The target is a bacterial protein containing an Hpt (histidine phosphotransfer) domain. The site considered here is a mostly helical surface, with some loop residues, that mixes charged, polar and hydrophobic side chains with a few glycines.

Target sequence: MPRVTIDPDLADLVPGYLGNRRADVDRIGAALAVSDFATVRRLGHSMKGTGGGYGFDEITRLGGGIEDAALVTDADTVRALNSELAHYLAVVEVDYGAASVFPDRPS

The binder is a nanobody (VHH), with this starting sequence: QVQLQESGGGLVQAGGSLRLSCAASGSISSIYNMTWYRQAPGKQREWVATMTFRGRKSYASSVEGRFTLSRDNAKNTVYLQMNSLKPEDTAVYYCNLIDVYGFYWGQGTQVTVSS

Folding the sequences together gives this model.
Amino acid sequence: MPRVTIDPDLADLVPGYLGNRRADVDRIGAALAVSDFATVRRLGHSMKGTGGGYGFDEITRLGGGIEDAALVTDADTVRALNSELAHYLAVVEVDYGAASVFPDRPS
Amino acid sequence: QVQLQESGGGLVQAGGSLRLSCAASGSISSIYNMTWYRQAPGKQREWVATMTFRGRKSYASSVEGRFTLSRDNAKNTVYLQMNSLKPEDTAVYYCNLIDVYGFYWGQGTQVTVSS
Repeated sequence: MPRVTIDPDLADLVPGYLGNRRADVDRIGAALAVSDFATVRRLGHSMKGTGGGYGFDEITRLGGGIEDAALVTDADTVRALNSELAHYLAVVEVDYGAASVFPDRPS
Repeated sequence: QVQLQESGGGLVQAGGSLRLSCAASGSISSIYNMTWYRQAPGKQREWVATMTFRGRKSYASSVEGRFTLSRDNAKNTVYLQMNSLKPEDTAVYYCNLIDVYGFYWGQGTQVTVSS
């Protein structure tokens, strides 16, 4: 089971953040159905940029992969990564514990 | 998206006070945290203080007791009242906003504390 330890200061934000990522799964699927790779790229880029700041490194990885696949219009790879993202969001367990309050991790 | 503007920096003598403001504008979620960082020349960026969505405040040990956060929700603005300033507090101060959509940084405001 993927388990993530998140800064307790983010506790009020995490449910909304993850909810937005679940909505992004649906938006990516809808965009892909009409070959709107620009939207897929934008959503992937956003996930890539935000995942690590919360502590969700897997969202960063999947977002980056979706962005890269959209740049080359690789619909099959987008679909596979989007399915992996949906699964991750369904099973990820979040703990709140001692973590760095410095975003030195954000580069 | 979201834009952050810091203000209130300047030159002040040791023992003096300044109040920094971080005003957020644009498409802001109603749920966000705001954090102050600072960076002195040649040093790594250092966490200073955080105001959470629910109003909880936390401070780095180097500033606790001297710096105070407050917020004006109507203006989407967080303030950092800095009292008993020391030359070691000299830095560019940055605010950071995190909401359910992303992370946002201001451009910074210079604080210089002379002895």

All structures and binding effects described here are computed predictions, not experimental measurements. Residues are numbered sequentially along each chain, not by an antibody scheme, and mutations always belong to the binder. Each variant is made from, and compared with, the current lead, which at first is the starting design.

## N33R, F53Q and R54G

Does the variant with N33R, F53Q and R54G bind the target more tightly than the starting design? No; predicted binding is far weaker.

In the starting binder, Asn33 of CDR1 hydrogen-bonds to the backbone of target Asp9 and rests against target Leu13. In CDR2, Phe53 and Arg54 both lie against target Asp12, with which the arginine forms a salt bridge. The variant cannot be placed reliably on the target. Crowding by Arg33 or loss of the salt bridge could be responsible, but their effects are not separated here.

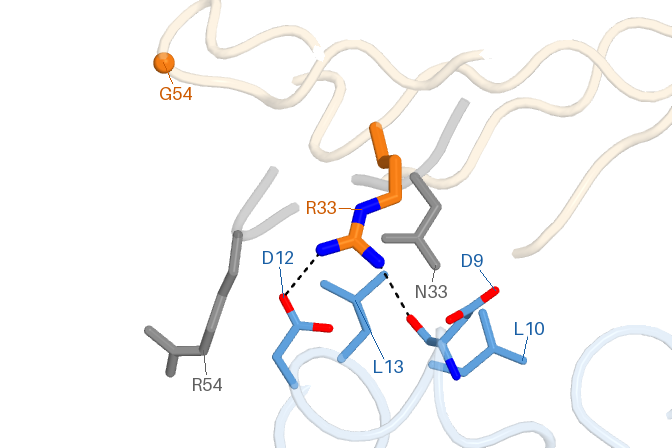
N33R and R54G are shown near target Asp9, Asp12 and Leu13, with old side chains gray, new ones orange and target residues blue. Throughout, dashed lines are the polar contacts of just the one model drawn; some don't hold up in repeat predictions, and the text doesn't count them.

## N33Y

Could N33Y cost the binder some of its grip? Yes, the modelled grip loosens greatly.

No dependable binding arrangement emerges. The compact amide of binder Asn33 reaches the backbone of target Asp9, and a bulky tyrosine probably cannot fit the same space. Arginine may have the same difficulty.

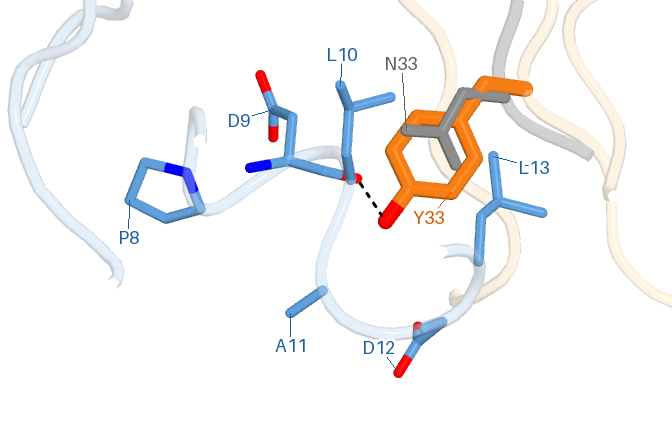
N33Y is shown with the target stretch from Pro8 to Leu13.

## F103H

True or false: F103H would cost the binder some of its binding. True, binding is predicted to fall.

Phe103 in CDR3 lies against target Gly53 and Tyr54. Histidine keeps a ring but is smaller and more polar, which may suit this patch less well. Its own contacts are unknown because the variant's placement is uncertain.

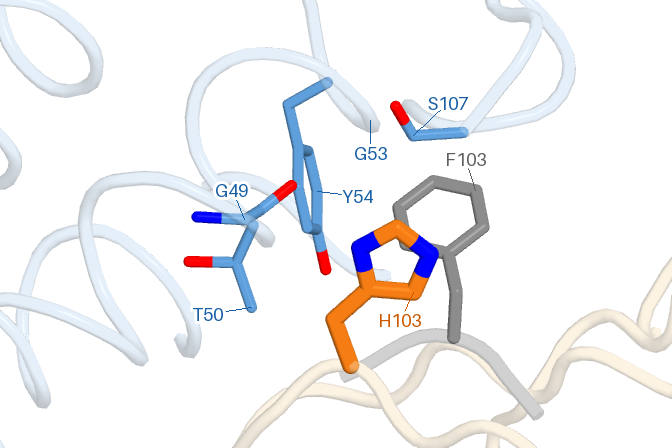
F103H is shown near target Thr50, Gly53 and Tyr54.

## T52D

Does the T52D variant bind more tightly than the current lead? No; computed binding is much weaker.

Thr52 in CDR2 sits against target Asp9. An aspartate here would bring two negative charges together, so repulsion is a likely cause, although the variant yields no trustworthy complex to inspect.

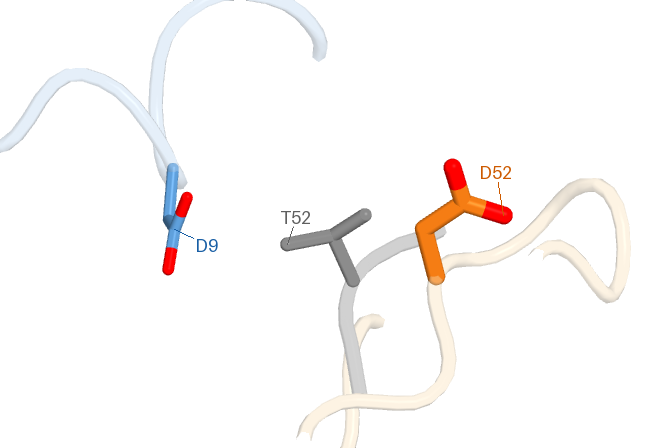
T52D is shown beside target Asp9.

## F53N, V100L and Y101N

Could F53N, V100L and Y101N together loosen the binder's grip? No, the predicted grip tightens, and this variant becomes the current lead.

In CDR3, Tyr101 simply leans on target Asn20, whereas Asn101 hydrogen-bonds to both Asn20 and Arg21 of the target. Binder Leu100 keeps the valine's contacts with target Leu13 and Gly16, while its backbone hydrogen bond moves from target Asn20 to Arg21. In CDR2, Asn53 gives up the phenylalanine's packing and only grazes target Asp12 and Leu13. The new polar pairing may explain the gain, but no single mutation can be credited.

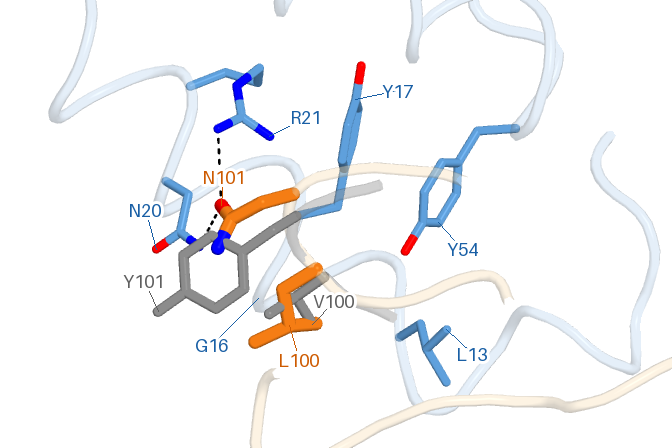
V100L and Y101N are shown with target Leu13, Gly16, Asn20 and Arg21.

## T50K, N96W and D99Y

True or false: T50K, N96W and D99Y together would weaken binding. True, the predicted loss is large.

In the current lead, Thr50 of CDR2 touches target Asp9. In CDR3, Asn96 has no consistent partner on the target, and Asp99 makes a backbone hydrogen bond to target Tyr54. All three replacements are larger and might crowd the interface or reshape the loops, but without a reliable complex the cause stays open.

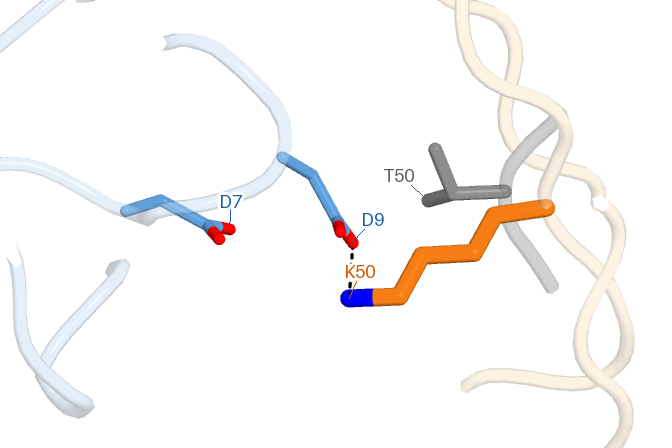
T50K is shown near target Asp7 and Asp9.

## I98K

Does the I98K variant bind more tightly than the current lead? Yes, it is predicted to bind more tightly, and the mutation is carried forward.

Lys98 in CDR3 lies against target Leu10 and Tyr54 just as isoleucine does, since lysine's long hydrocarbon stem can also make nonpolar contacts. Elsewhere, binder Gly102 gains a backbone hydrogen bond to target Tyr54, and framework Trp47 meets target Arg105. The backbone bond of binder Leu100 returns from target Arg21 to Asn20. The benefit may come from this wider resettling.

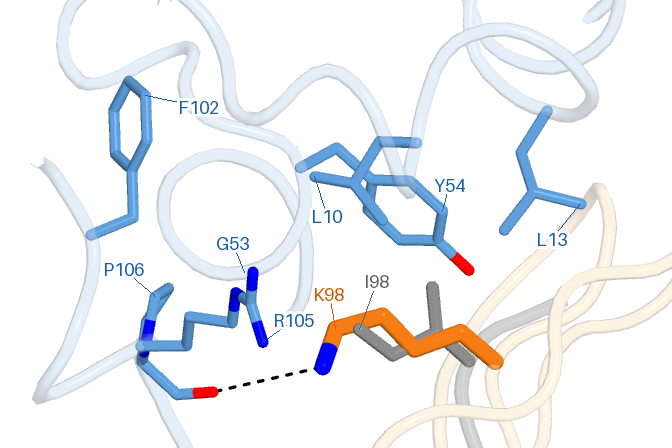
I98K is shown among target residues including Leu10, Tyr54 and Arg105.

## G102I

Could G102I cost the binder some of its hold on the target? Yes, the modelled hold loosens sharply.

Gly102 in CDR3 supplies the newly gained backbone bond to target Tyr54. With isoleucine there, the binder finds no convincing position. A branched side chain may obstruct the close approach, or disfavor a backbone shape that glycine allows.

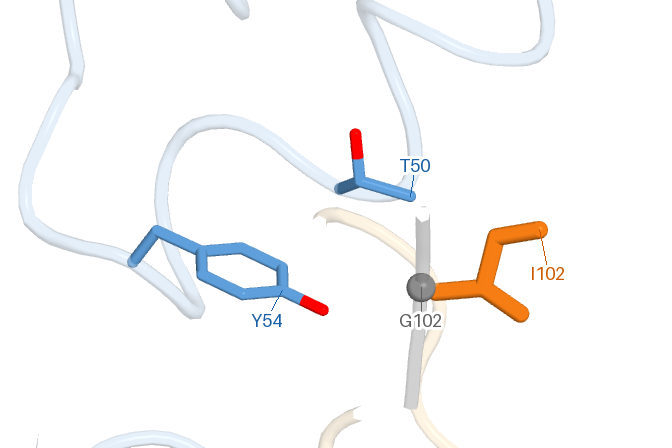
G102I, laid onto the earlier design's pose, is shown with target Thr50 and Tyr54.

## S58T

True or false: S58T would cost the binder some binding. False; it gains predicted binding and becomes the current lead.

Serine and threonine at this CDR2 position both hydrogen-bond to target Asp9. The variant also brings framework Tyr37 against target Asp104. Threonine's extra methyl group may steady the hydroxyl, though the unchanged local contact does not itself explain the gain.

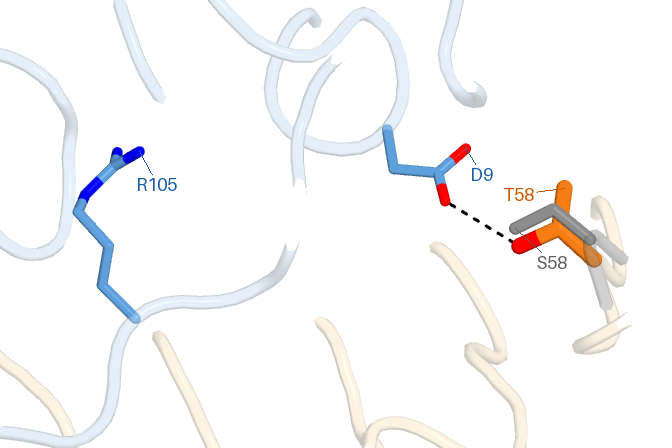
S58T is shown with target Asp9 and Arg105.

## G102D

Does the G102D variant bind more tightly than the current lead? No; binding is expected to be far weaker.

Binder Asp102 loses the glycine's backbone bond to target Tyr54 and only brushes that residue and target Thr50. Framework Trp47 also loses its packing against target Asp104. New contacts, from binder Ile31 to target Leu13 and binder Phe103 to target Gly49, do not compensate. With both a hydrophobic and a charged replacement faring badly, glycine's small size or flexibility seems to be what matters.

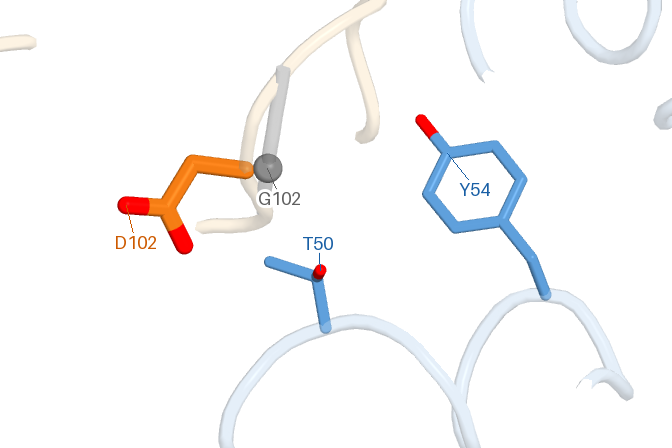
G102D is shown beside target Thr50 and Tyr54.

## F103L

Could F103L cost the binder some of its grip? Yes, the computed grip loosens.

In the current lead, Phe103 covers target Thr50, Gly53 and Ser107. Leucine makes only glancing contact with target Gly53 and Tyr54, although binder Ile31 picks up target Leu13. Hydrophobicity alone appears insufficient, perhaps because a flat ring fits better over a helix surface left open by glycine.

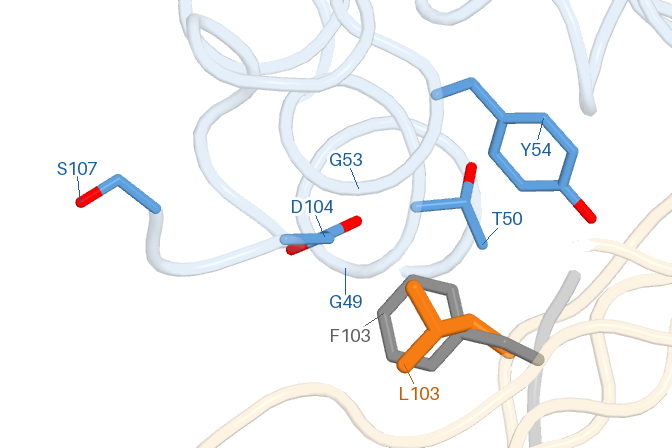
F103L is shown with target Thr50, Gly53, Tyr54 and Ser107.

## D99T

True or false: D99T would weaken binding to the target. True, some predicted binding is lost.

Binder Thr99 keeps the aspartate's backbone bond to target Tyr54, but contacts shift elsewhere. Binder Leu100 loses its bond to target Asn20, and binder Trp47 its packing against target Asp104. Binder Asn53 trades target Asp12 for Leu13, while binder Arg56 and Phe103 gain contacts with target Pro8 and Tyr54, respectively. These mixed changes give no clear explanation.

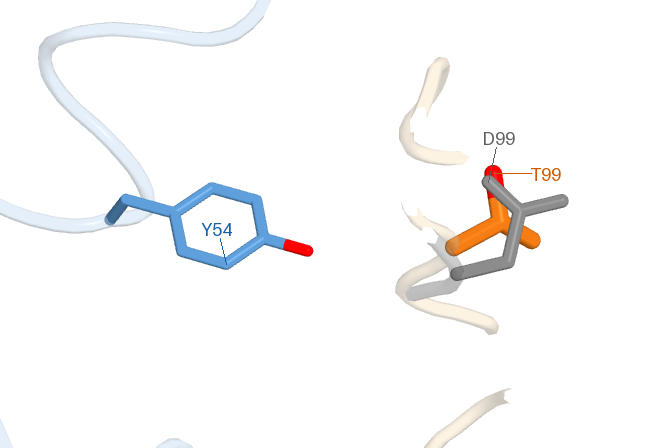
D99T is shown next to target Tyr54.

## F103G

Does the F103G variant bind more tightly than the current lead? No; modelled binding is much weaker.

Without its ring, binder position 103 leaves target Thr50, Gly53 and Ser107 and makes no lasting contact. The backbone bonds from binder Gly102 to target Tyr54 and from binder Arg54 to target Asp12 also disappear. Binder Ile31 and Lys98 gain some packing, but the spread of the losses suggests that the ring helps seat the whole binder.

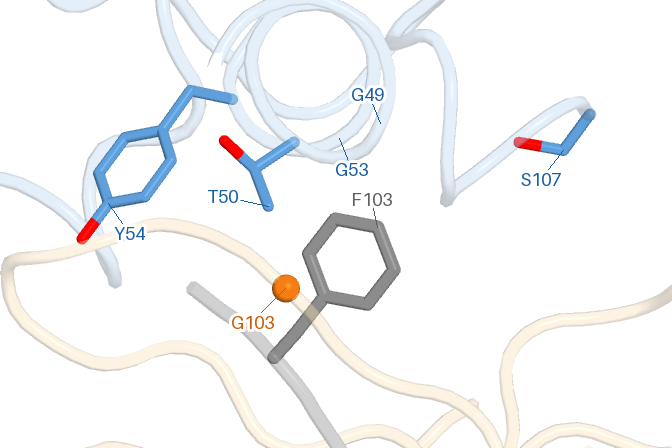
F103G is shown near target Thr50, Gly53 and Ser107.

## N101G

Could N101G loosen the binder's grip? Yes, the predicted grip loosens greatly.

Binder Gly101 lacks the asparagine's hydrogen bonds to target Asn20 and Arg21 and merely skims target Thr50. Binder Trp47 and Arg54 also lose contacts, while Ile31 gains one. The amide probably anchors this part of CDR3, and glycine may also make the loop too mobile.

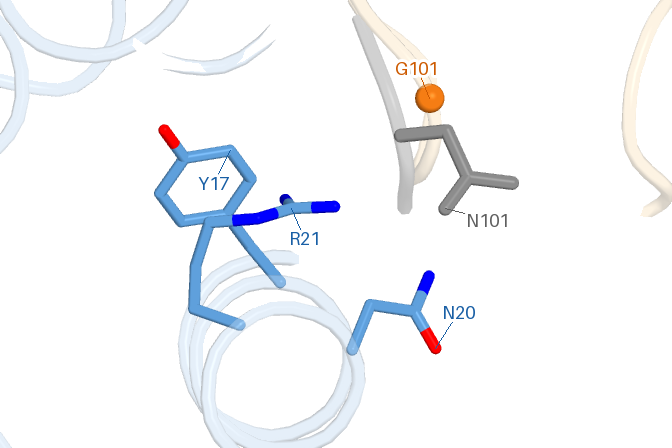
N101G is shown with target Tyr17, Asn20 and Arg21.

## F103R

True or false: F103R would cost the binder some of its binding. True, and the computed loss is large.

The variant has no well-defined position on the target. Arginine is big, but its flexible, charged side chain is probably a poor substitute for a nonpolar ring over target Thr50, Gly53 and Ser107. Together with histidine, leucine and glycine, it suggests that both shape and hydrophobicity count here.

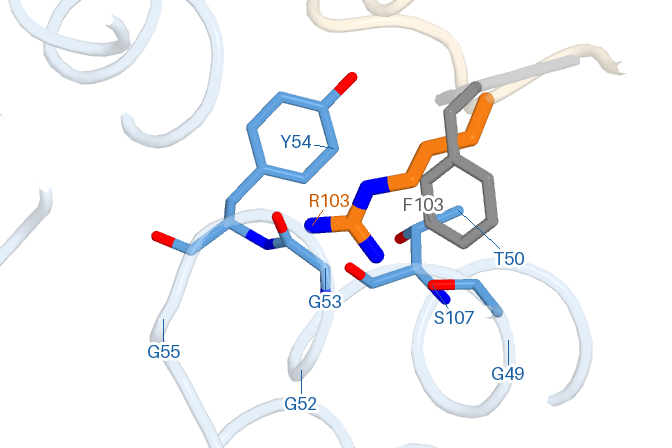
F103R, laid onto the earlier design's pose, is shown with target Thr50, Gly53, Tyr54 and Ser107.

## T50H, K98W and L100Q

Does the variant with T50H, K98W and L100Q bind more tightly than the current lead? No; predicted binding is far weaker.

Binder His50 touches target Phe102 in place of Asp9. Binder Trp98 keeps target Leu10 and Tyr54 and adds Gly53, while binder Gln100 retains the leucine's contacts. However, framework Tyr37 and Trp47 stop packing against target Asp104, and binder Asn53 against target Asp12. Extra bulk may displace the binder, or glutamine may suit target Leu13 poorly, but no one mutation can be blamed.

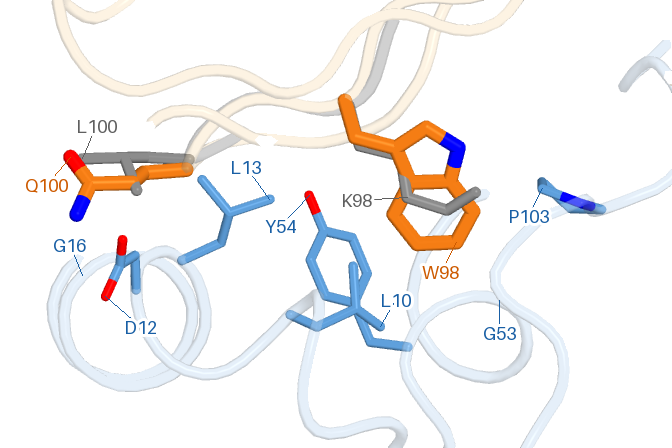
L100Q and K98W are shown with target Leu10, Leu13, Gly16, Gly53 and Tyr54.

## The resulting design

Which design comes out best? It is the one carrying F53N, S58T, I98K, V100L and Y101N, which is predicted to bind far better than the starting nanobody.

Its sequence is: QVQLQESGGGLVQAGGSLRLSCAASGSISSIYNMTWYRQAPGKQREWVATMTNRGRKTYASSVEGRFTLSRDNAKNTVYLQMNSLKPEDTAVYYCNLKDLNGFYWGQGTQVTVSS

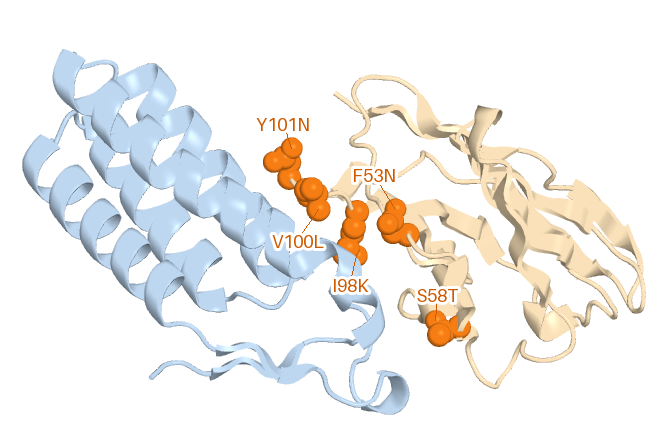
The whole final complex is shown with the target pale blue, the binder pale orange and the side chains that differ from the start as orange spheres.

## What the target wants

What do the predictions favor in CDR3? The clearest preferences are for a hydrogen-bonding asparagine at 101 facing target Asn20 and Arg21, a glycine at 102 beside target Tyr54, and a nonpolar aromatic ring at 103 over target Thr50, Gly53 and Ser107. Lysine is favored over isoleucine at 98, against target Leu10 and Tyr54, and aspartate over threonine at 99. Leucine at 100 fits against target Leu13 and Gly16, though its effect is never isolated.

What do they favor elsewhere? Compact polar side chains at binder Asn33, Thr50, Thr52 and Thr58 surround target Asp9, and positively charged binder Arg54 pairs with target Asp12. The framework aromatics Tyr37 and Trp47 meet target Asp104, and binder Trp105 bonds to the backbone of target Ser107.

What should a designer avoid? The predictions argue against bulk at binder position 33, a negative charge at 52, removing the amide at 101, adding a side chain at 102, and exchanging the ring at 103 for something smaller or more polar.